Designing a nanobody against UPF0434 protein PYK22_02866

The target is the bacterial UPF0434 protein PYK22_02866.

Target sequence: MAISKELLEILVCPLCKTKVELKPDGSGLKCAQCKRVYPIRDDIPVMLIDEAQIEDDQPQVSSGTAS

Starting nanobody, numbered sequentially like the target: QVKLEESGGGLVQAGRSLRLSCAASEHLSENSVDGWFRQAPGKERESVAVINYGGDRTSYADSVKGRFTISRDNAKKTLYLQMNSLKPEDTAVYYCAALDLGSRLPRSWGQGTQVTVSS

A model of the two together, with the target as the first chain:
């Protein structure tokens, strides 16, 4: 089941406790404060700090591209 | 896997109220986001209301805003849905669901409780 509008409205960054936004491409949930992007796997948001990657504002591979 | 059991459904007249309960077999995770869904015959299951573990964040479908209230009592391992000003279009099987945001497991669902609203 896809992430409902109601679920999105209550999700918060576990670190900052601020609302997260669904990225435009649907790839994750981004906290604007700490820049962490939380993964969505099989339509399930994984709201764990250890699973998030920090996405800085620069166009470079800082979000943990494959090695 | 947590087991969920709904209760409180029944046949009521339009304009009246019902309160649904959902008992969990074990304490839900602090990372849990839980809610109520409903499914009318021939329709897809739809989200009705969602609540976080702390109970301080809630969200409702537009069709029920102002009439339904979700709540929880973590000591009793129970979720509630207070349904006021019921309408015939609220007729459906109501399901409670639990989702642990810290896991990759799918939602846990109850078996459902029938709510029928007559005019």
């Amino acid at each position: 089941m896809a992430i409902s509008k109601e679920l999105l409205e209550i999700l918060v960054c576990p670190l900052c406790k601020t609302k997260v936004e669904l990225k435009p491409d649907g790839s994750g949930l981004k906290c604007a404060q700490c820049k962490r992007v939380y993964p969505i796997r099989d339509d399930i948001p994984v709201m764990l700090i250890d699973e998030a990657q920090i996405e800085d504002d620069q166009p470079q591979v800082s979000s943990g591209t494959a090695s | 896997q947590v087991k969920l059991e709904e209760s409180g459904g029944g046949l009521v007249q339009a304009g009246r109220s019902l309160r649904l309960s959902c008992a969990a077999s074990e304490h839900l995770s602090e990372n849990s986001v839980d809610g109520w869904f409903r499914q009318a015959p021939g329709k897809e299951r739809e989200s009705v209301a969602v609540i976080n573990y702390g109970g301080d964040r809630t969200s409702y479908a537009d069709s029920v805003k102002g009439r339904f209230t979700i709540s929880r009592d973590n000591a009793k391992k129970t979720l509630y849905l207070q349904m006021n000003s019921l309408k015939p279009e609220d007729t459906a099987v109501y399901y409670c669901a639990a989702l642990d945001l810290g896991s990759r497991l799918p939602r846990s669902w109850g078996q459902g409780t029938q709510v029928t609203v007559s005019s």

All structures, and all verdicts on whether binding rises, falls or holds, are computed rather than measured.

The starting nanobody is the first reference. Its CDR2 Arg57 hydrogen-bonds to the backbone of target Glu9 and Ile10 and lies against Ile10 and Val12, while its Asn52 and Pro106 only graze target Ile10 and Ile44, respectively. Would p.Asn52Glu + p.Arg57Gly + p.Pro106Ser lose grip on the target?

Yes, its predicted grip loosens greatly, and no reliable pose emerges. Losing the arginine's hydrogen bonds is a plausible cause, though the three mutations cannot be separated.

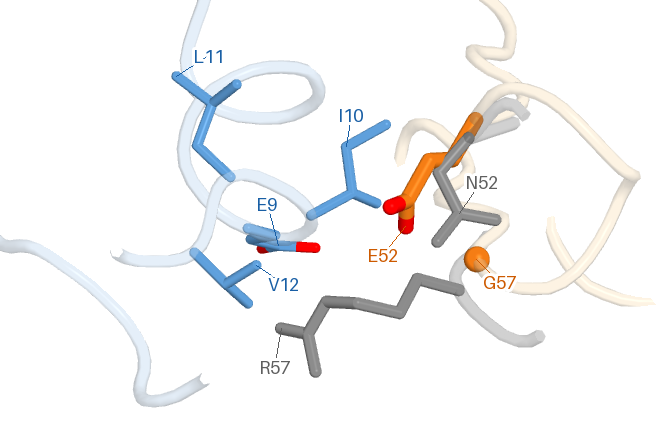
p.Arg57Gly and p.Asn52Glu near target Glu9 to Val12, with old side chains gray, new ones orange and target residues blue. Only one of the repeated predictions is pictured each time, with dashes for its possible hydrogen bonds; the text goes by what most predictions agree on, which may be fewer bonds.

In CDR2, Ser59 touches target Glu6 and hydrogen-bonds to Glu9. In CDR3, Leu101 nestles against target Leu11, Pro45 and Met47, sharing a backbone hydrogen bond with Met47. What verdict describes the predicted effect of p.Ser59Thr + p.Leu101Arg?

Decline, and a steep one. The variant cannot be placed with confidence. Arginine probably suits the leucine's hydrophobic surroundings poorly, although the threonine may contribute.

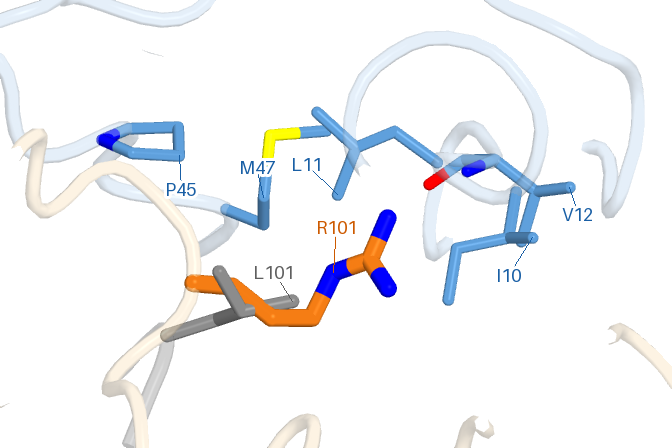
p.Leu101Arg, laid onto the reference pose, near target Leu11, Pro45 and Met47.

The same Leu101, resting on target Leu11, Pro45 and Met47, now changes alone. Does p.Leu101Asp raise, lower or preserve binding?

It lowers predicted binding, again leaving the pose uncertain. With charges of both signs faring badly, this site seems to need a nonpolar side chain.

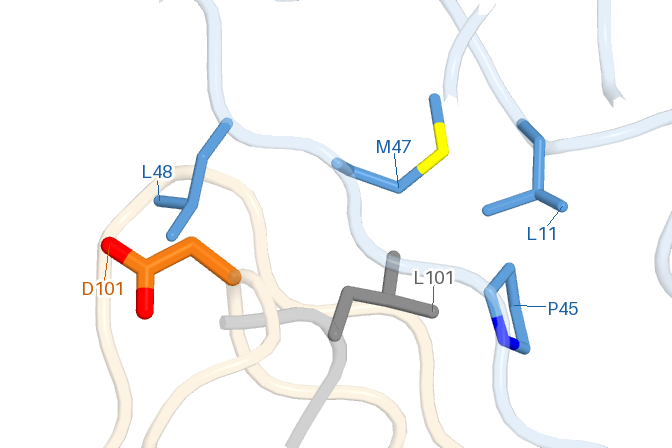
p.Leu101Asp near target Leu11, Pro45, Met47 and Leu48.

Next along CDR3, Gly102 makes only faint contact with target Leu48. Does p.Gly102His hold the target more tightly?

Seemingly yes, by prediction. The histidine leans on target Leu48 and hydrogen-bonds to the Met47 backbone, probably using surface that glycine leaves uncovered. This variant becomes the reference.

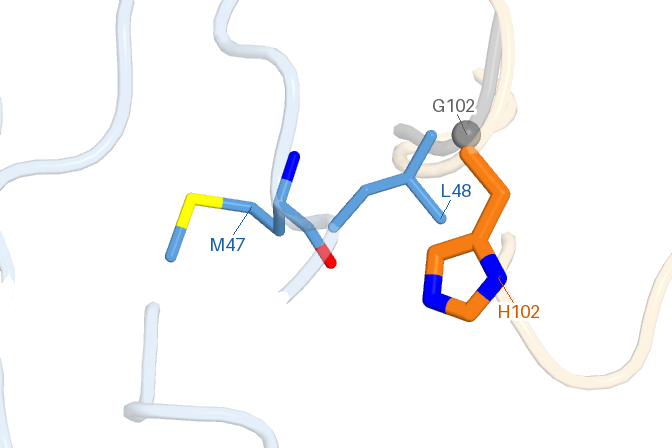
p.Gly102His beside target Met47 and Leu48.

His102 now engages target Leu48 and the Met47 backbone. Which is expected to bind more strongly, p.His102Tyr or the reference?

The reference, by a wide margin. The tyrosine leaves target Leu48 for Leu11, Pro14 and Met47, and hydrogen-bonds to the Val12 backbone. Distant contacts shift too: nanobody Phe37 loses target Met1, and nanobody Leu99 trades target Pro45 for Leu7. The hydroxyl-bearing ring may pull the interface into a poorer arrangement.

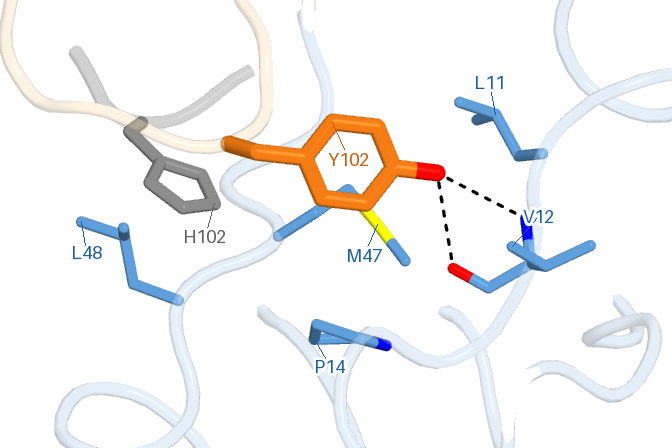
p.His102Tyr among target Leu11, Val12, Pro14, Met47 and Leu48.

CDR1 Val33 sits against Leu7 and Ile10 of a target helix, while CDR3 Ser103 has no lasting contact. Would p.Val33Leu + p.Ser103Lys weaken the grip?

Yes, the modelled grip is far weaker. Leu33 additionally reaches target Leu11 and Lys103 brushes Ile44, but nanobody Arg57 loses its hydrogen bond to target Glu9. The larger leucine may nudge the helix aside, though the lysine could share responsibility.

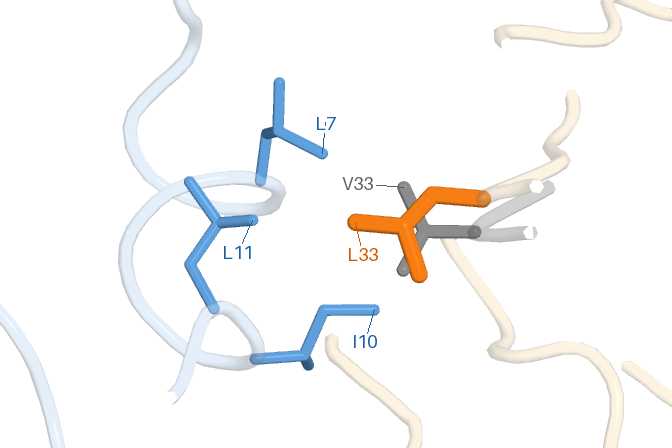
p.Val33Leu against target Leu7, Ile10 and Leu11.

Nanobody Ser59 lies against target Glu6 and Glu9, hydrogen-bonding to the latter. What is the computed consequence of p.Ser59His?

Decline, a large one, with no dependable pose. Since this mutation stands alone, it suggests that there is little room for a ring beside the two glutamates.

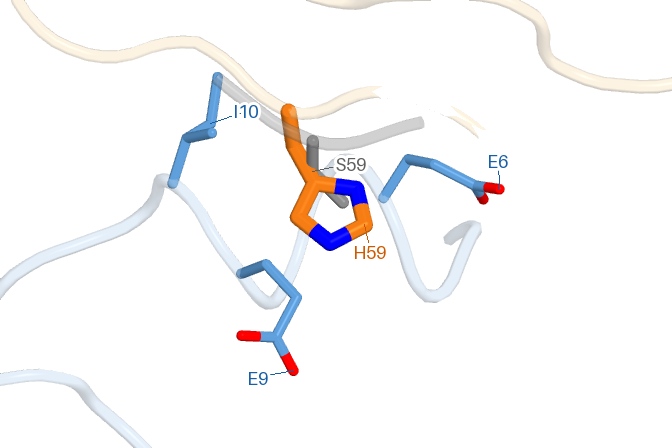
p.Ser59His near target Glu6, Glu9 and Ile10.

CDR2 Val50 supports target Glu6, Leu7 and Ile10, and nearby Asn52 just reaches Ile10. Is binding raised, lowered or preserved by p.Val50Arg + p.Asn52Ser?

Predicted binding is sharply lowered, and the pose is unresolved. Arginine might seem a partner for target Glu6, but it probably crowds a snug, largely hydrophobic site. The serine's part is unknown.

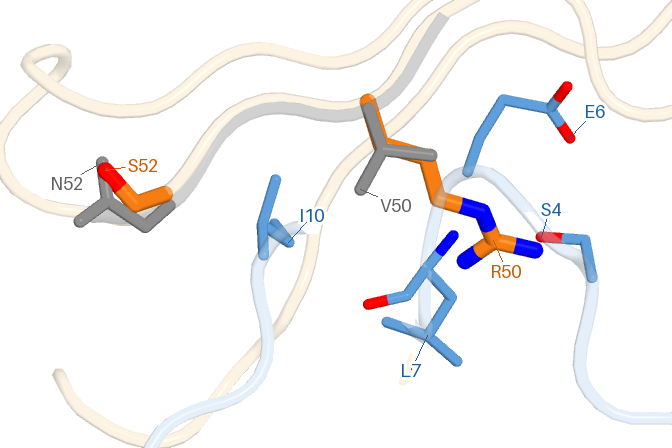
p.Val50Arg and p.Asn52Ser, laid onto the reference pose, near target Ser4, Glu6, Leu7 and Ile10.

CDR3 Arg104 touches target Val46 and forms a salt bridge with Glu51, but also sits near the like-charged Arg41. Nanobody Thr58 skims target Ile10, and Arg107 skims target Met1 and Leu7. Does p.Thr58Ile + p.Arg104Phe + p.Arg107Trp hold on more tightly?

It appears to, in the model. Phe104 lies against target Arg41, Val46 and Glu51, while Ile58 stays marginal. Trp107 lightly touches target Leu7 and Ile44, and nanobody Leu99 gains contact with Ile44. Aromatic packing and relief of charge repulsion may outweigh the lost salt bridge, but no mutation can be credited alone. All three enter the reference.

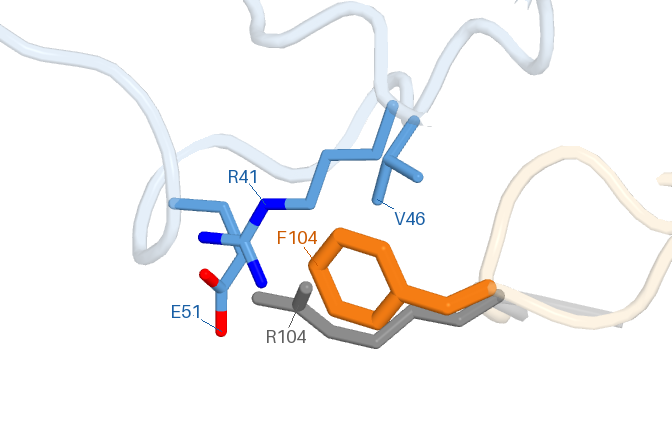
p.Arg104Phe beside target Arg41, Val46 and Glu51.

Nanobody Arg57 still bonds to the backbone of target Glu9 and Ile10 and touches Val12. Ile58 grazes target Ile10, and Ser103 grazes target Ile44 and Val46. Which ranks higher in predicted binding, p.Arg57Gly + p.Ile58Leu + p.Ser103Asn or the reference?

The reference, by far. Gly57 and Leu58 scarcely reach target Ile10, Asn103 has no steady partner, and nanobody Leu101 loses target Leu11. The missing arginine is again the likeliest explanation.

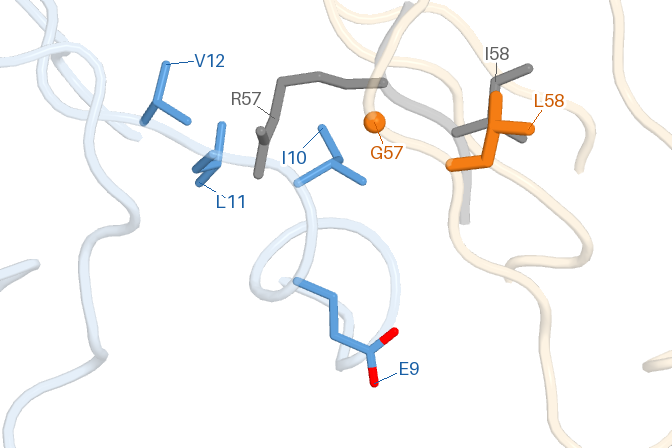
p.Arg57Gly and p.Ile58Leu near target Glu9 to Val12.

CDR2 Ile51 only skirts target Ile10, whereas Arg57 both packs and hydrogen-bonds there. Would p.Ile51Met + p.Arg57Ile lose grip?

Yes, its grip is expected to loosen. Met51 remains peripheral. Ile57 keeps target Ile10 but gives up Val12 and both backbone bonds, and nanobody Val33 loses target Leu7. Nonpolar bulk apparently cannot replace arginine's hydrogen-bond donors, though the methionine may also matter.

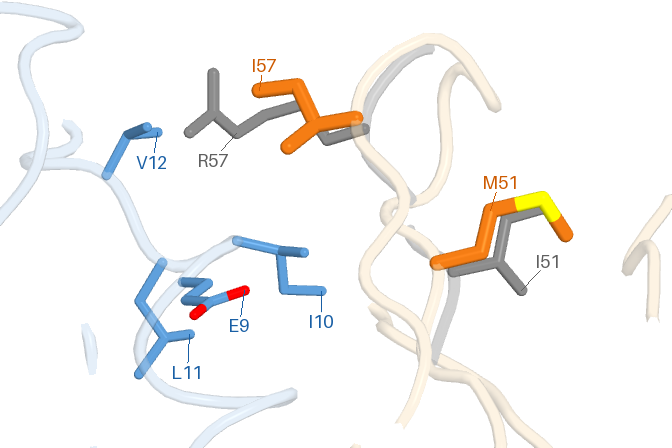
p.Arg57Ile and p.Ile51Met near target Glu9 to Val12.

CDR3 Trp107 has only light contact with target Leu7 and Ile44. Which word sums up the predicted effect of p.Trp107Gly?

Decline, and it is severe. The glycine makes no stable contact, nanobody Arg45 loses target Met1, and nanobody Leu99 loses target Ile44. The tryptophan may brace its neighbors, or glycine may leave the loop too flexible.

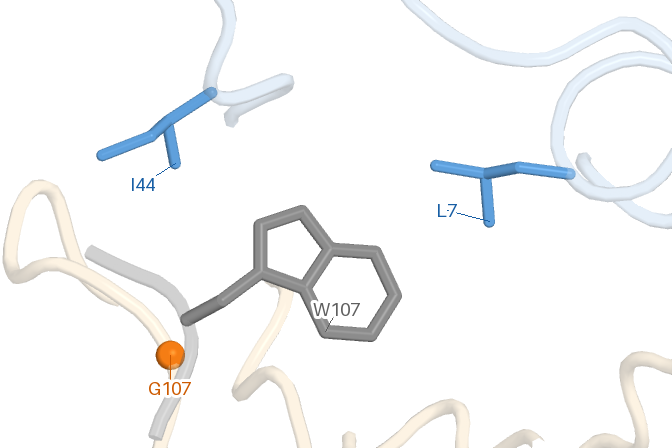
p.Trp107Gly near target Leu7 and Ile44.

In CDR3, Leu99 rests on target Ile44 and Pro45, and Phe104 on target Arg41, Val46 and Glu51. Does p.Leu99Glu + p.Phe104Trp raise, lower or preserve binding?

It lowers computed binding. Glu99 hardly touches the leucine's partners, while Trp104 covers target Pro39, Arg41 and Val46. A carboxylate facing a hydrophobic patch is the more likely liability, but this pair cannot establish that.

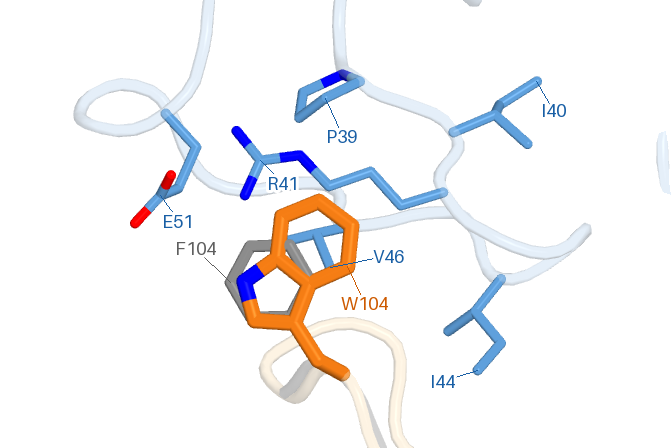
p.Phe104Trp amid target Pro39, Arg41, Ile44, Val46 and Glu51.

Leu99 packs against target Ile44 and Pro45, while its CDR3 neighbor Leu105 merely brushes Ile44. Is the hold tighter with p.Leu99Asp + p.Leu105Tyr?

Seemingly not; the predicted hold is much looser. Asp99 retains only glancing contact, and Tyr105 adds nothing evident. Both acids tried at position 99 lose the packing, suggesting a need for a hydrophobic residue, though neither is tested alone.

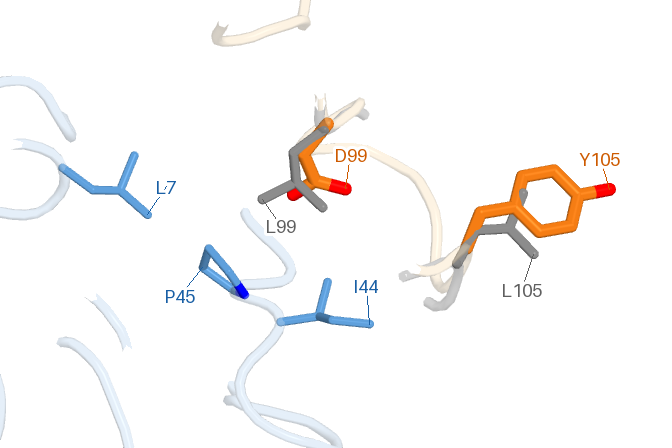
p.Leu99Asp and p.Leu105Tyr near target Leu7, Ile44 and Pro45.

Nanobody Val50 contacts target Glu6, Leu7 and Ile10, His102 engages target Leu48 and the Met47 backbone, and Leu105 brushes target Ile44. Which should bind more strongly in the model, p.Val50His + p.His102Met + p.Leu105Tyr or the reference?

The reference. His50 and Tyr105 keep their predecessors' partners, and Met102 keeps target Leu48 without the hydrogen bond. Nanobody Ser47 loses its hydrogen bond to target Glu6, while Ser59 gains one to that residue's backbone. These shifts hint at crowding by His50, but single out no cause.

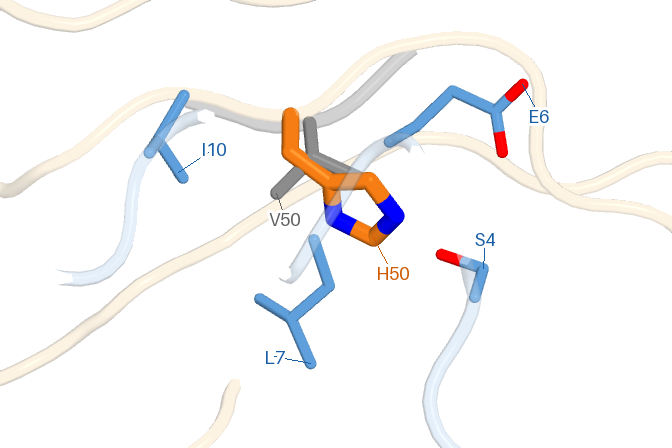
p.Val50His against target Ser4, Glu6, Leu7 and Ile10.

CDR1 Ser32 has no consistent target contact, while His102 touches target Leu48 and bonds to the Met47 backbone. Would p.Ser32Tyr + p.His102Phe loosen the grip?

No, the predicted grip tightens, and this variant becomes the reference. Phe102 lies against target Met47 and Leu48, so the hydrogen bond seems dispensable. Unlike tyrosine at this position, phenylalanine has no hydroxyl and stays on Leu48. Tyr32 makes no steady contact, although an indirect contribution is possible.

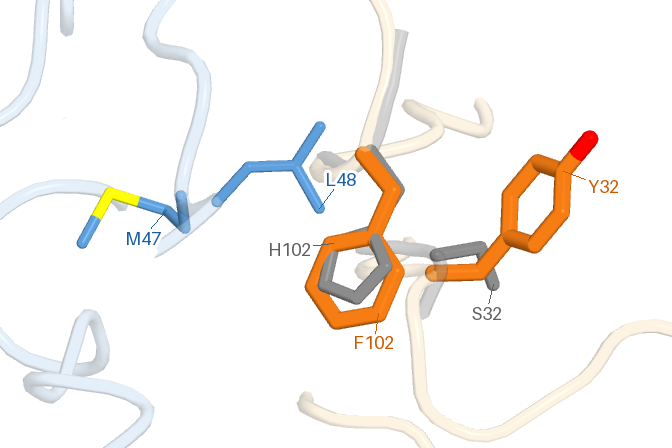
p.His102Phe and p.Ser32Tyr, with target Met47 and Leu48.

Phe102 now covers target Met47 and Leu48, and Phe104 touches target Pro39, Arg41, Val46 and Glu51. What verdict captures the computed effect of p.Phe102His + p.Phe104Trp?

Improvement, and both mutations carry forward. His102 packs against target Leu48, this time without the hydrogen bond. Trp104 spans target Pro39, Arg41, Ile44 and Val46, and nanobody Pro106 takes over contact with Ile44 from Leu99. The broader ring may cover this patch better, though it is not isolated here. Its earlier poor showing therefore probably reflects the accompanying Glu99.

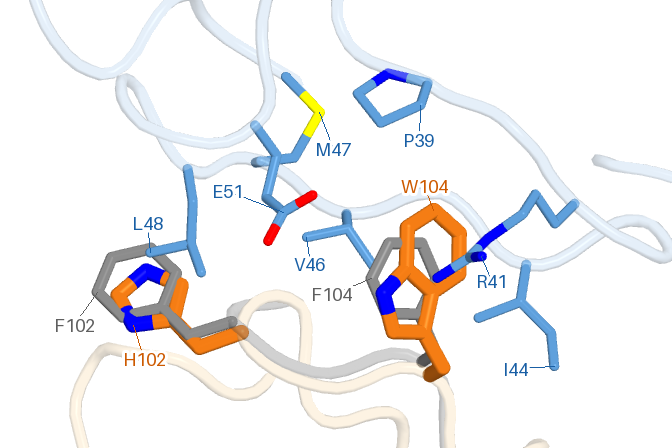
p.Phe104Trp and p.Phe102His near target Pro39, Arg41, Ile44, Val46, Met47 and Leu48.

Nanobody Val33 meets target Leu7 and Ile10, Ser59 meets target Glu6 and Glu9, and Trp104 meets target Pro39, Arg41, Ile44 and Val46. Does p.Val33Met + p.Ser59Phe + p.Trp104Glu raise, lower or preserve binding?

It lowers predicted binding drastically, leaving no trustworthy pose. Any of the three could be responsible: two enlarge small residues against the target helix, and the third replaces a broad ring with a charge.

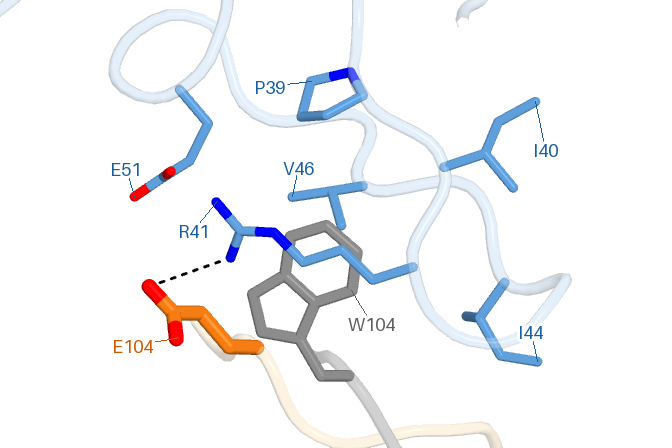
p.Trp104Glu near target Pro39, Arg41, Ile44, Val46 and Glu51.

The best design overall carries p.Ser32Tyr + p.Thr58Ile + p.Gly102His + p.Arg104Trp + p.Arg107Trp. Its interface is modelled confidently, and its predicted binding is far better than that of the start.

Final nanobody: QVKLEESGGGLVQAGRSLRLSCAASEHLSENYVDGWFRQAPGKERESVAVINYGGDRISYADSVKGRFTISRDNAKKTLYLQMNSLKPEDTAVYYCAALDLHSWLPWSWGQGTQVTVSS

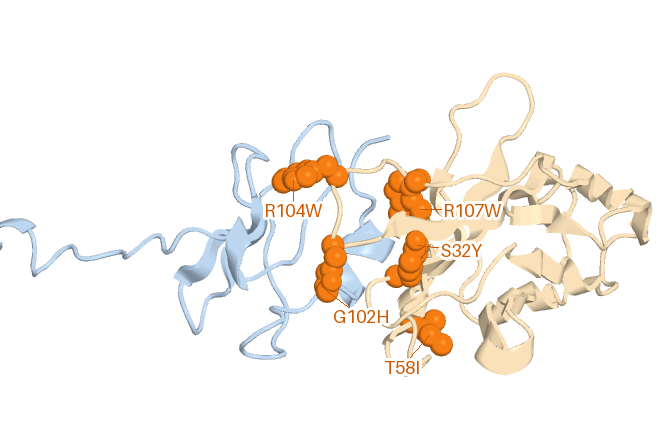
The final complex, target pale blue and nanobody pale orange, with side chains that differ from the start as orange spheres.

Against the target's Glu6 to Ile10 helix, the predictions favor small residues: nanobody Val33, Val50 and Ser59, with Arg57 bonding to the backbone of target Glu9 and Ile10. The framework assists, with Ser47 hydrogen-bonding to target Glu6, Asp62 pairing with target Lys5, and Phe37, Arg45 and Trp109 surrounding target Met1.

Along the target's Pro39 to Leu48 stretch, they favor hydrophobic and aromatic CDR3 residues: Leu99 on target Pro45, Leu101 on target Leu11 and Met47, histidine or phenylalanine at 102 on target Leu48, and an aromatic ring at 104 over target Arg41 and Val46. Trp107 is worth keeping despite its light contact. The predictions disfavor charges at 99 and 101, tyrosine at 102, glycine at 107, loss of Arg57, and added bulk at 33, 50 or 59, although several of these lessons rest on combined mutations.